Nanobody variants against a bacterial immunity protein

The target is immunity protein 8 of a polymorphic toxin system from Actinomycetes.

Target sequence: MQQRSVSLWSENRLYVDAALDADGTLRFQGQDLNPDNPFGGNEYEYALTVSPADVPRVVAALNGEPGADVLDLLKTHARQIVGQGESRFLKSCGIEFGFWSRVGD

Starting nanobody, numbered sequentially along the chain: QVQLQESGGGLVQAGGSLRLSCAASERIFRDYYMGWYRQAPGKEREFVATIFSGDSTLYADSVKGRFTISRDNAKNTVYLQMNSLKPEDTAVYYCAAYEDVSPKGLLYWGQGTQVTVSS

A model of the two together, with the target as the first chain:
């Protein structure tokens, strides 16, 4: 599986991408460069990871056919997913995810 | 509705310690991420610390190494242990609940508890 990514959001100093790793892991990656972001500092970064086994559940949640390209589906629904929040989206689907974050100056 | 109740504030000498508590309903404690913010007189509210699911935590640089956020799931309570307090830590401290890890999530506040650090 090739590594691929799509941009889900690139407005108002917030940048969110979704990527598929070589092992099939789906990764949401966010960077907020607003100084008044809710977590302080000049930068907030976060990442959410979905195991390859759960990626088909994301496809189904987005009304995709089995085997559909999850990144294309995410891009089609990007404003709703990022607008509600990526972790809230995954929780609403009952999907467990890994999480990492940092705050920088 | 999100309901958060802070306690544990007070007057302490510089170098001292306090532990703040925030009680939340079982639903809030289960479904939201919890944190602490503070606001000194004449200043904007600023982030202090957040605890996400599991042991994942995030701290403002100004408090790293001095403050520790923790949770007790049996009591639906989040704590902020504040050590090595300085006069510049004087503020109203607010418990907060956050629905999402992204900056798009809504953030809800408690009533606040006053912490005053004297020299």
């Amino acid at each position: 599986m090739q590594q691929r990514s799509v941009s889900l959001w690139s407005e108002n100093r917030l940048y969110v991408d979704a990527a598929l790793d070589a092992d099939g892991t789906l990764r949401f990656q966010g960077q907020d460069l607003n100084p008044d972001n809710p977590f302080g500092g000049n930068e907030y970064e976060y990442a959410l990871t979905v195991s390859p086994a759960d990626v088909p559940r994301v496809v189904a949640a987005l009304n995709g056919e089995p085997g559909a390209d999850v990144l294309d589906l995410l891009k089609t629904h990007a404003r709703q997913i990022v607008g509600q929040g990526e972790s809230r989206f995954l929780k609403s689907c009952g999907i467990e995810f890994g999480f990492w974050s940092r705050v920088g100056d | 509705q999100v309901q958060l109740q802070e306690s544990g504030g007070g007057l302490v000498q510089a170098g001292g310690s306090l532990r703040l508590s925030c009680a939340a309903s079982e639903r809030i404690f289960r479904d939201y991420y919890m944190g602490w913010y503070r606001q000194a007189p004449g200043k904007e509210r600023e982030f202090v610390a957040t605890i996400f699911s599991g042991d994942s935590t995030l701290y403002a640089d100004s408090v790293k190494g001095r403050f520790t956020i923790s949770r007790d799931n049996a009591k639906n309570t989040v704590y902020l242990q504040m050590n090595s307090l300085k006069p510049e830590d004087t503020a109203v401290y607010y418990c907060a609940a956050y629905e999402d890890v992204s900056p798009k999530g809504l953030l809800y506040w408690g009533q606040g508890t006053q912490v005053t650090v004297s020299s």

All structures and outcomes here are computed, and none rests on a binding measurement.

(1) The first variant is D31Y+S102Y+P103H. In the binder, D31 grazes target K91, S102 rests on target Y46, and P103 nestles among target L14, D32, P38, Y44 and Y46. The combination is predicted to be severely damaging relative to the starting design. No reliable pose emerges, perhaps because two adjacent aromatic rings overcrowd this closely fitted part of CDR3.

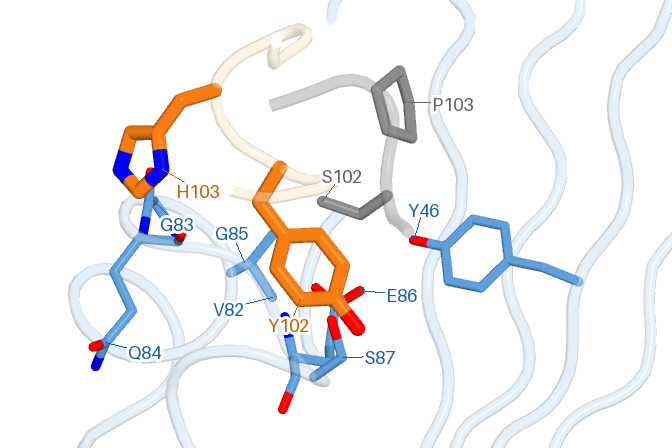
P103H and S102Y laid onto the earlier pose, with old side chains gray, new ones orange, and target Y46 and V82 to S87 blue. Here and below, any dashes link polar atoms that lie close in one sampled model; only those that persist from model to model count as bonds in the text.

(2) In D100R+S102N, the serine against target Y46 changes along with an aspartate that hydrogen-bonds to target S87 and the backbone of S87 and R88. By the model, this variant is far less likely to bind, and its placement is uncertain. Aspartate suits the exposed backbone amides near the start of a helix, a role arginine probably cannot fill.

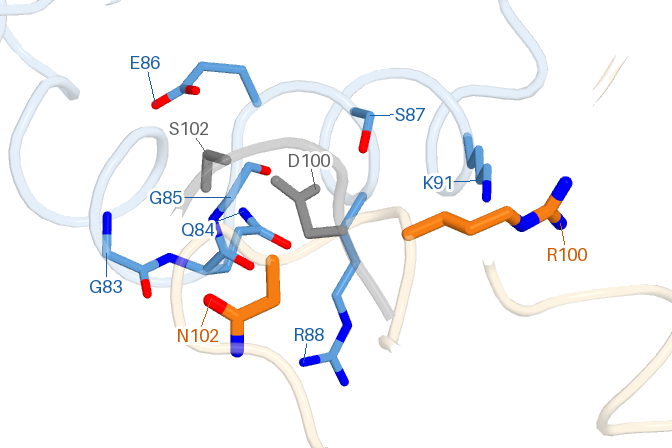
D100R and S102N laid onto the earlier pose, beside target G83 to R88 and K91.

(3) F52I+K104S alters a CDR2 ring lying against target F39 and F99 and a CDR3 lysine lying along target W9, L14 and V82. The predicted damage is large, with no dependable pose. Both replacements are smaller, so either could give up useful nonpolar contact.

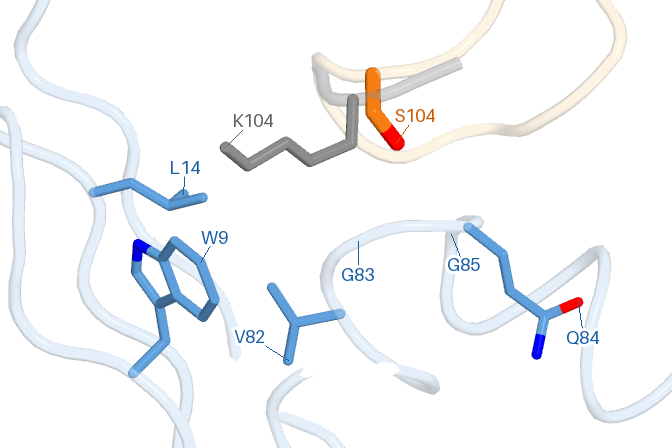
K104S with target W9, L14 and V82 to G85.

(4) E99R+K104R changes the same lysine and a glutamate that forms a salt bridge with target R88. The pair is predicted to be damaging. The model settles on no clear complex, but turning an attraction to target R88 into a repulsion is a plausible cause.

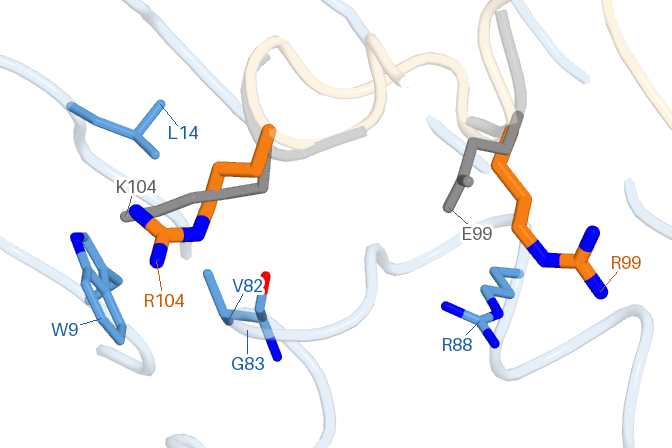
K104R and E99R with target W9, L14, V82 and R88.

(5) S53G+E99R+K104R repeats those edits and adds one at binder S53, which has no consistent target contact. This variant is also less likely to bind than the start, by the model. Its pose remains unresolved, and glycine in CDR2 apparently does not offset the two arginines.

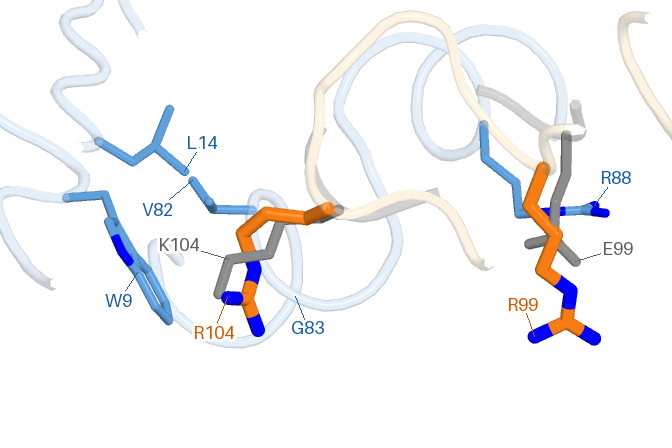
Target W9, L14, V82 and R88 around K104R and E99R.

(6) P103Y+K104N replaces neighboring binder residues that both touch target L14 and together reach target W9, Y44, Y46 and V82, among others. The predicted effect is damaging, and no trustworthy pose results. Losing either the compact, rigid proline or the long hydrocarbon stem of lysine may loosen the loop's fit.

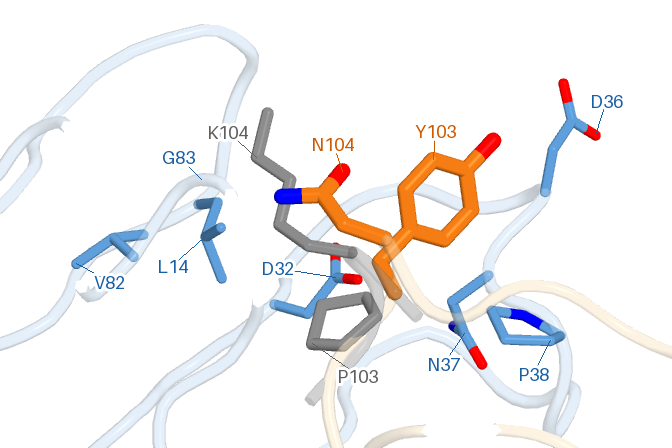
P103Y and K104N with target L14, D32, P38 and V82.

(7) Y98M+L107I edits a CDR3 tyrosine resting on target F39 and a leucine with no steady partner. The pair is predicted to be advantageous and becomes the running best. M98 keeps the contact with target F39, while I107 just reaches target P38. A flexible nonpolar chain may fit against the phenylalanine better than a ring does, although neither edit is tested alone.

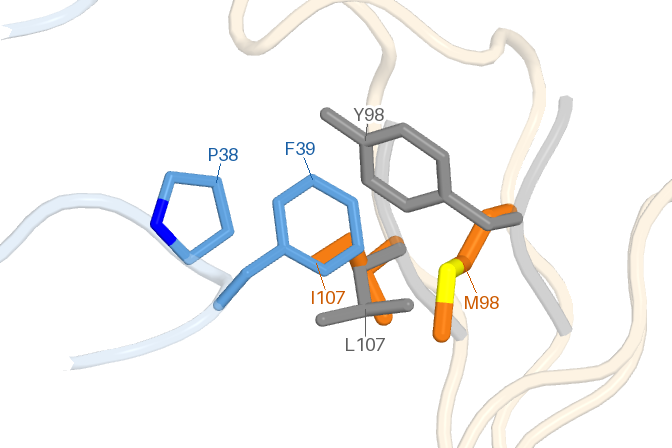
Y98M and L107I with target P38 and F39.

(8) Y33N+E99D+D100L is built on this new background. Binder Y33 lightly touches target S87, K91 and F97, E99 pairs with target R88, and D100 hydrogen-bonds to the target backbone from E86 to R88. The model makes the variant less likely to bind. The pose shifts: N33 hydrogen-bonds to target Y44 and S101, D99 keeps the salt bridge, and L100 meets target Y44. The new contacts probably fail to repay the loss of D100's bonds and of framework contacts with target P38 and F39.

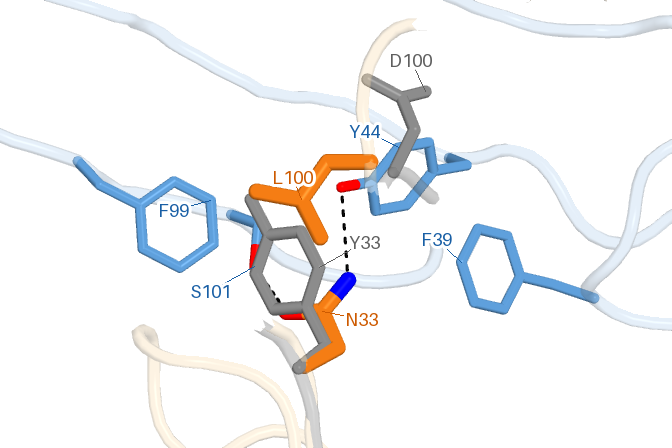
D100L and Y33N near target F39, Y44, F99 and S101, with the old binder laid onto the new pose.

(9) In R30S+E99L+K104R, the original R30 has no stable contact, E99 pairs with target R88, and K104 lies on target W9, L14 and V82. The set is predicted to be strongly damaging. R104 retains those three partners and S30 stays free, whereas L99 only brushes target R88. The lost salt bridge is therefore the likeliest cause.

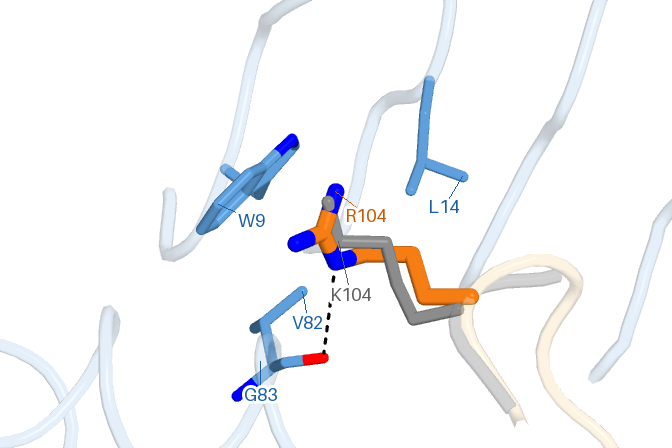
K104R with target W9, L14, V82 and G83.

(10) E99R+K104Y again edits the binder residues facing target R88 and the patch around target W9. Binding becomes much less likely, by the model, and no convincing pose is found. Charge reversal opposite target R88 may contribute, but its effect cannot be separated from the tyrosine's.

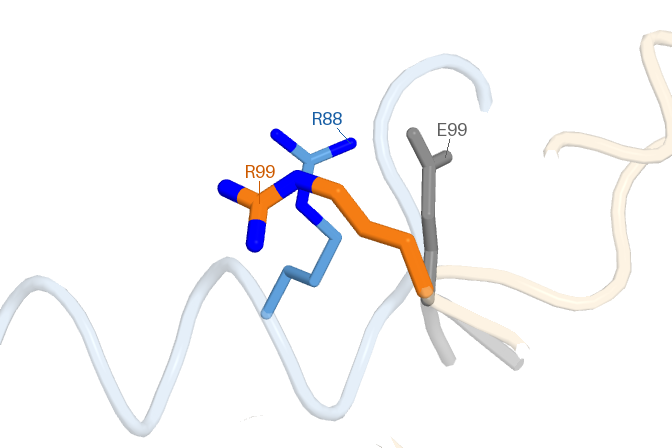
E99R laid onto the earlier pose, next to target R88.

(11) S56I+K104Y combines that lysine edit with one at a CDR2 serine that skims target F99. This variant is predicted to be damaging. I56 settles against target F99, and Y104 keeps the lysine's partners while adding a hydrogen bond to target W9. Binder P103 loses contact with target Y44, but the contacts overall do not clearly explain the result.

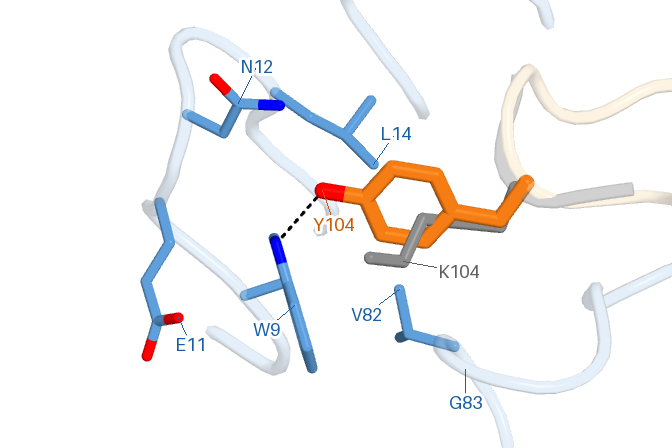
K104Y with target W9, E11, N12, L14 and V82.

(12) F52I+S56Y+P103F changes two CDR2 residues near target F99 and the proline seated against target Y44 and Y46. Heavy damage is predicted, without a reliable structure for the complex. Phenylalanine may be too large for the proline's site, and I52 may cover target F39 and F99 less well.

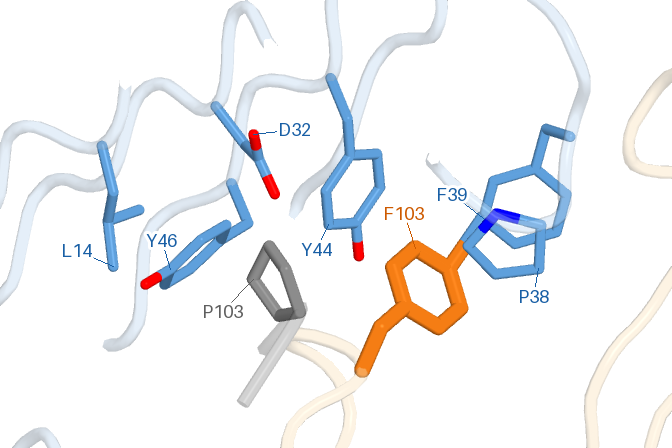
P103F among target L14, D32, P38, F39, Y44 and Y46.

(13) G54L+S56N+M98L edits a glycine with no lasting contact, the serine skimming target F99, and the methionine on target F39. By the model, the variant is more likely to bind, and all three edits join the running best. N56 lies against target F99 and hydrogen-bonds to its backbone, L98 stays on target F39, and L54 finds no steady partner. The amide's bond to the target strand is a plausible source of the gain, though no variant isolates it.

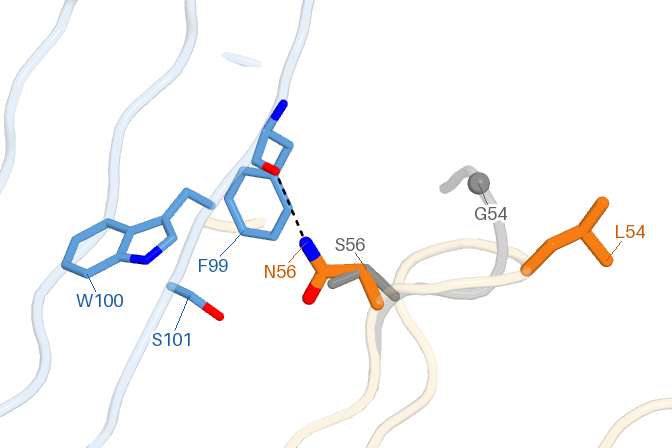
S56N and G54L with target F99, W100 and S101.

(14) In L58F+L98Y+I107V, the original L58 touches target F39, Y44, R102 and V103, L98 rests on target F39, and I107 grazes target P38. The combination is predicted to be highly damaging. F58 sits instead on target F97 to F99, Y98 leaves target F39, and binder N56 loses its hold on target F99. Although V107 meets target P38 and F39, the larger rings appear to displace the binder.

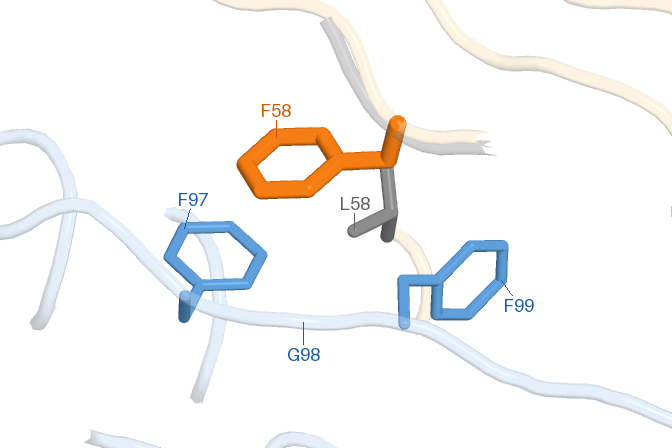
L58F near target F97, G98 and F99, with the old binder laid onto the new pose.

(15) F52W+N56Y+L98F alters three binder residues that together cover target F39 and F99. The model rates this variant far less likely to bind. The new rings keep those partners, but Y56 bonds to the backbone of target S101 in place of F99, and binder L58 loses target F39 and Y44. Added bulk may pry apart the neighboring contacts.

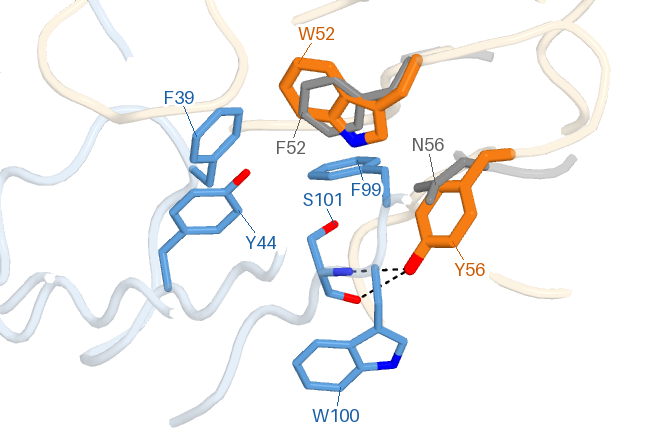
F52W and N56Y with target F39, Y44 and F99 to S101.

(16) D31S+P103N+K104R edits a residue whose backbone bonds to target K91, plus the proline and lysine sharing target L14. The predicted damage is severe. S31 keeps its bond, N103 hydrogen-bonds to target D32, and R104 gains hydrogen bonds and a salt bridge with target E86. These polar gains probably cannot replace the proline's packing on target L14, Y44 and Y46, or binder D100's lost bond to the backbone of target E86.

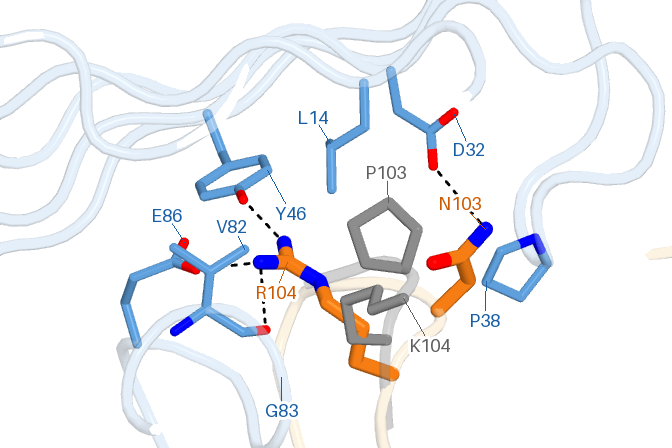
K104R and P103N with target L14, D32, P38, Y46, V82 and E86.

(17) D31W+V101F+S102F changes the residues at target K91 and Y46, along with V101, which fits against target L48, S87 and F99 and bonds through its backbone to target Y44 and S87. The variant is much less likely to bind, by the model, and cannot be placed with confidence. The space around the valine and serine may be too tight for phenyl rings.

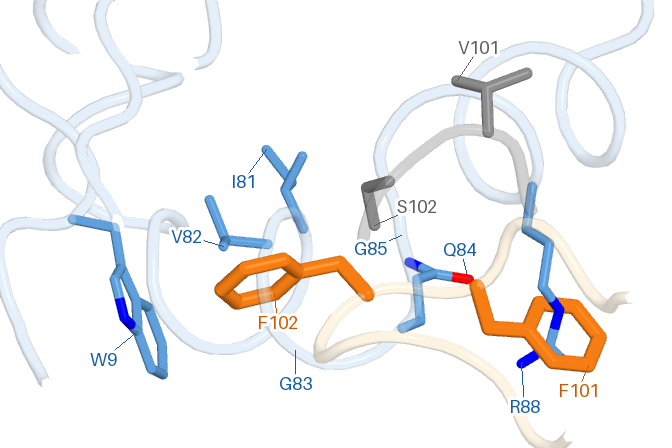
V101F and S102F laid onto the earlier pose, near target W9, I81 to G85 and R88.

(18) L54G+K104R+I107L restores two starting residues, at positions with little or no target contact, and edits the lysine on target W9, L14 and V82. It is predicted to be damaging. R104 keeps those partners and adds a bond to the backbone of target V82, so the contacts offer no clear explanation.

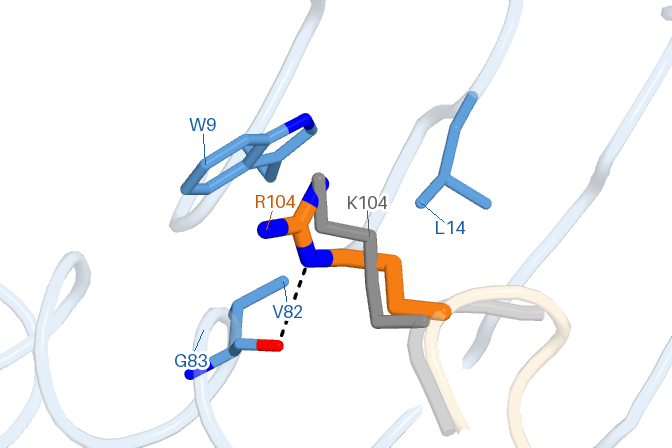
K104R beside target W9, L14, V82 and G83.

The best design overall is variant 13, which carries G54L+S56N+Y98L+L107I relative to the start. By the model, it is far more likely to bind than the starting nanobody, with moderate confidence in the predicted interface.

Final sequence: QVQLQESGGGLVQAGGSLRLSCAASERIFRDYYMGWYRQAPGKEREFVATIFSLDNTLYADSVKGRFTISRDNAKNTVYLQMNSLKPEDTAVYYCAALEDVSPKGLIYWGQGTQVTVSS

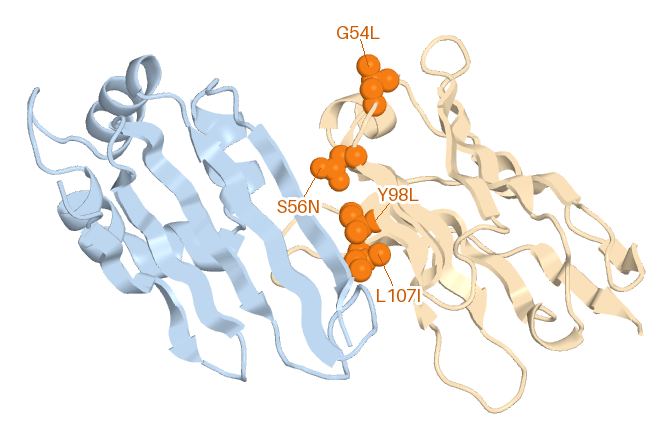
The final complex, with the target pale blue, the binder pale orange, and side chains that differ from the start as orange spheres.

The predictions favor a binder that preserves CDR3 from position 99 to 104. That means acidic E99 opposite target R88, D100 against the backbone of target E86 to R88, compact V101, S102 and P103 around target Y44 and Y46, and K104 along target W9, L14 and V82. Every variant that edits this stretch is predicted to be damaging, although each carries several edits, so individual requirements remain inferences.

Around target F39 and F99, the predictions favor keeping binder F47, F52 and L58, with leucine or methionine at 98 and an asparagine at 56 that reaches the target backbone. Binder L54 and I107 accompany the gains without a clear interface role. The changes to avoid are added aromatic bulk at these close contacts, loss of the negative charge at binder position 99 or 100, and new hydrogen bonds that come at the cost of existing packing.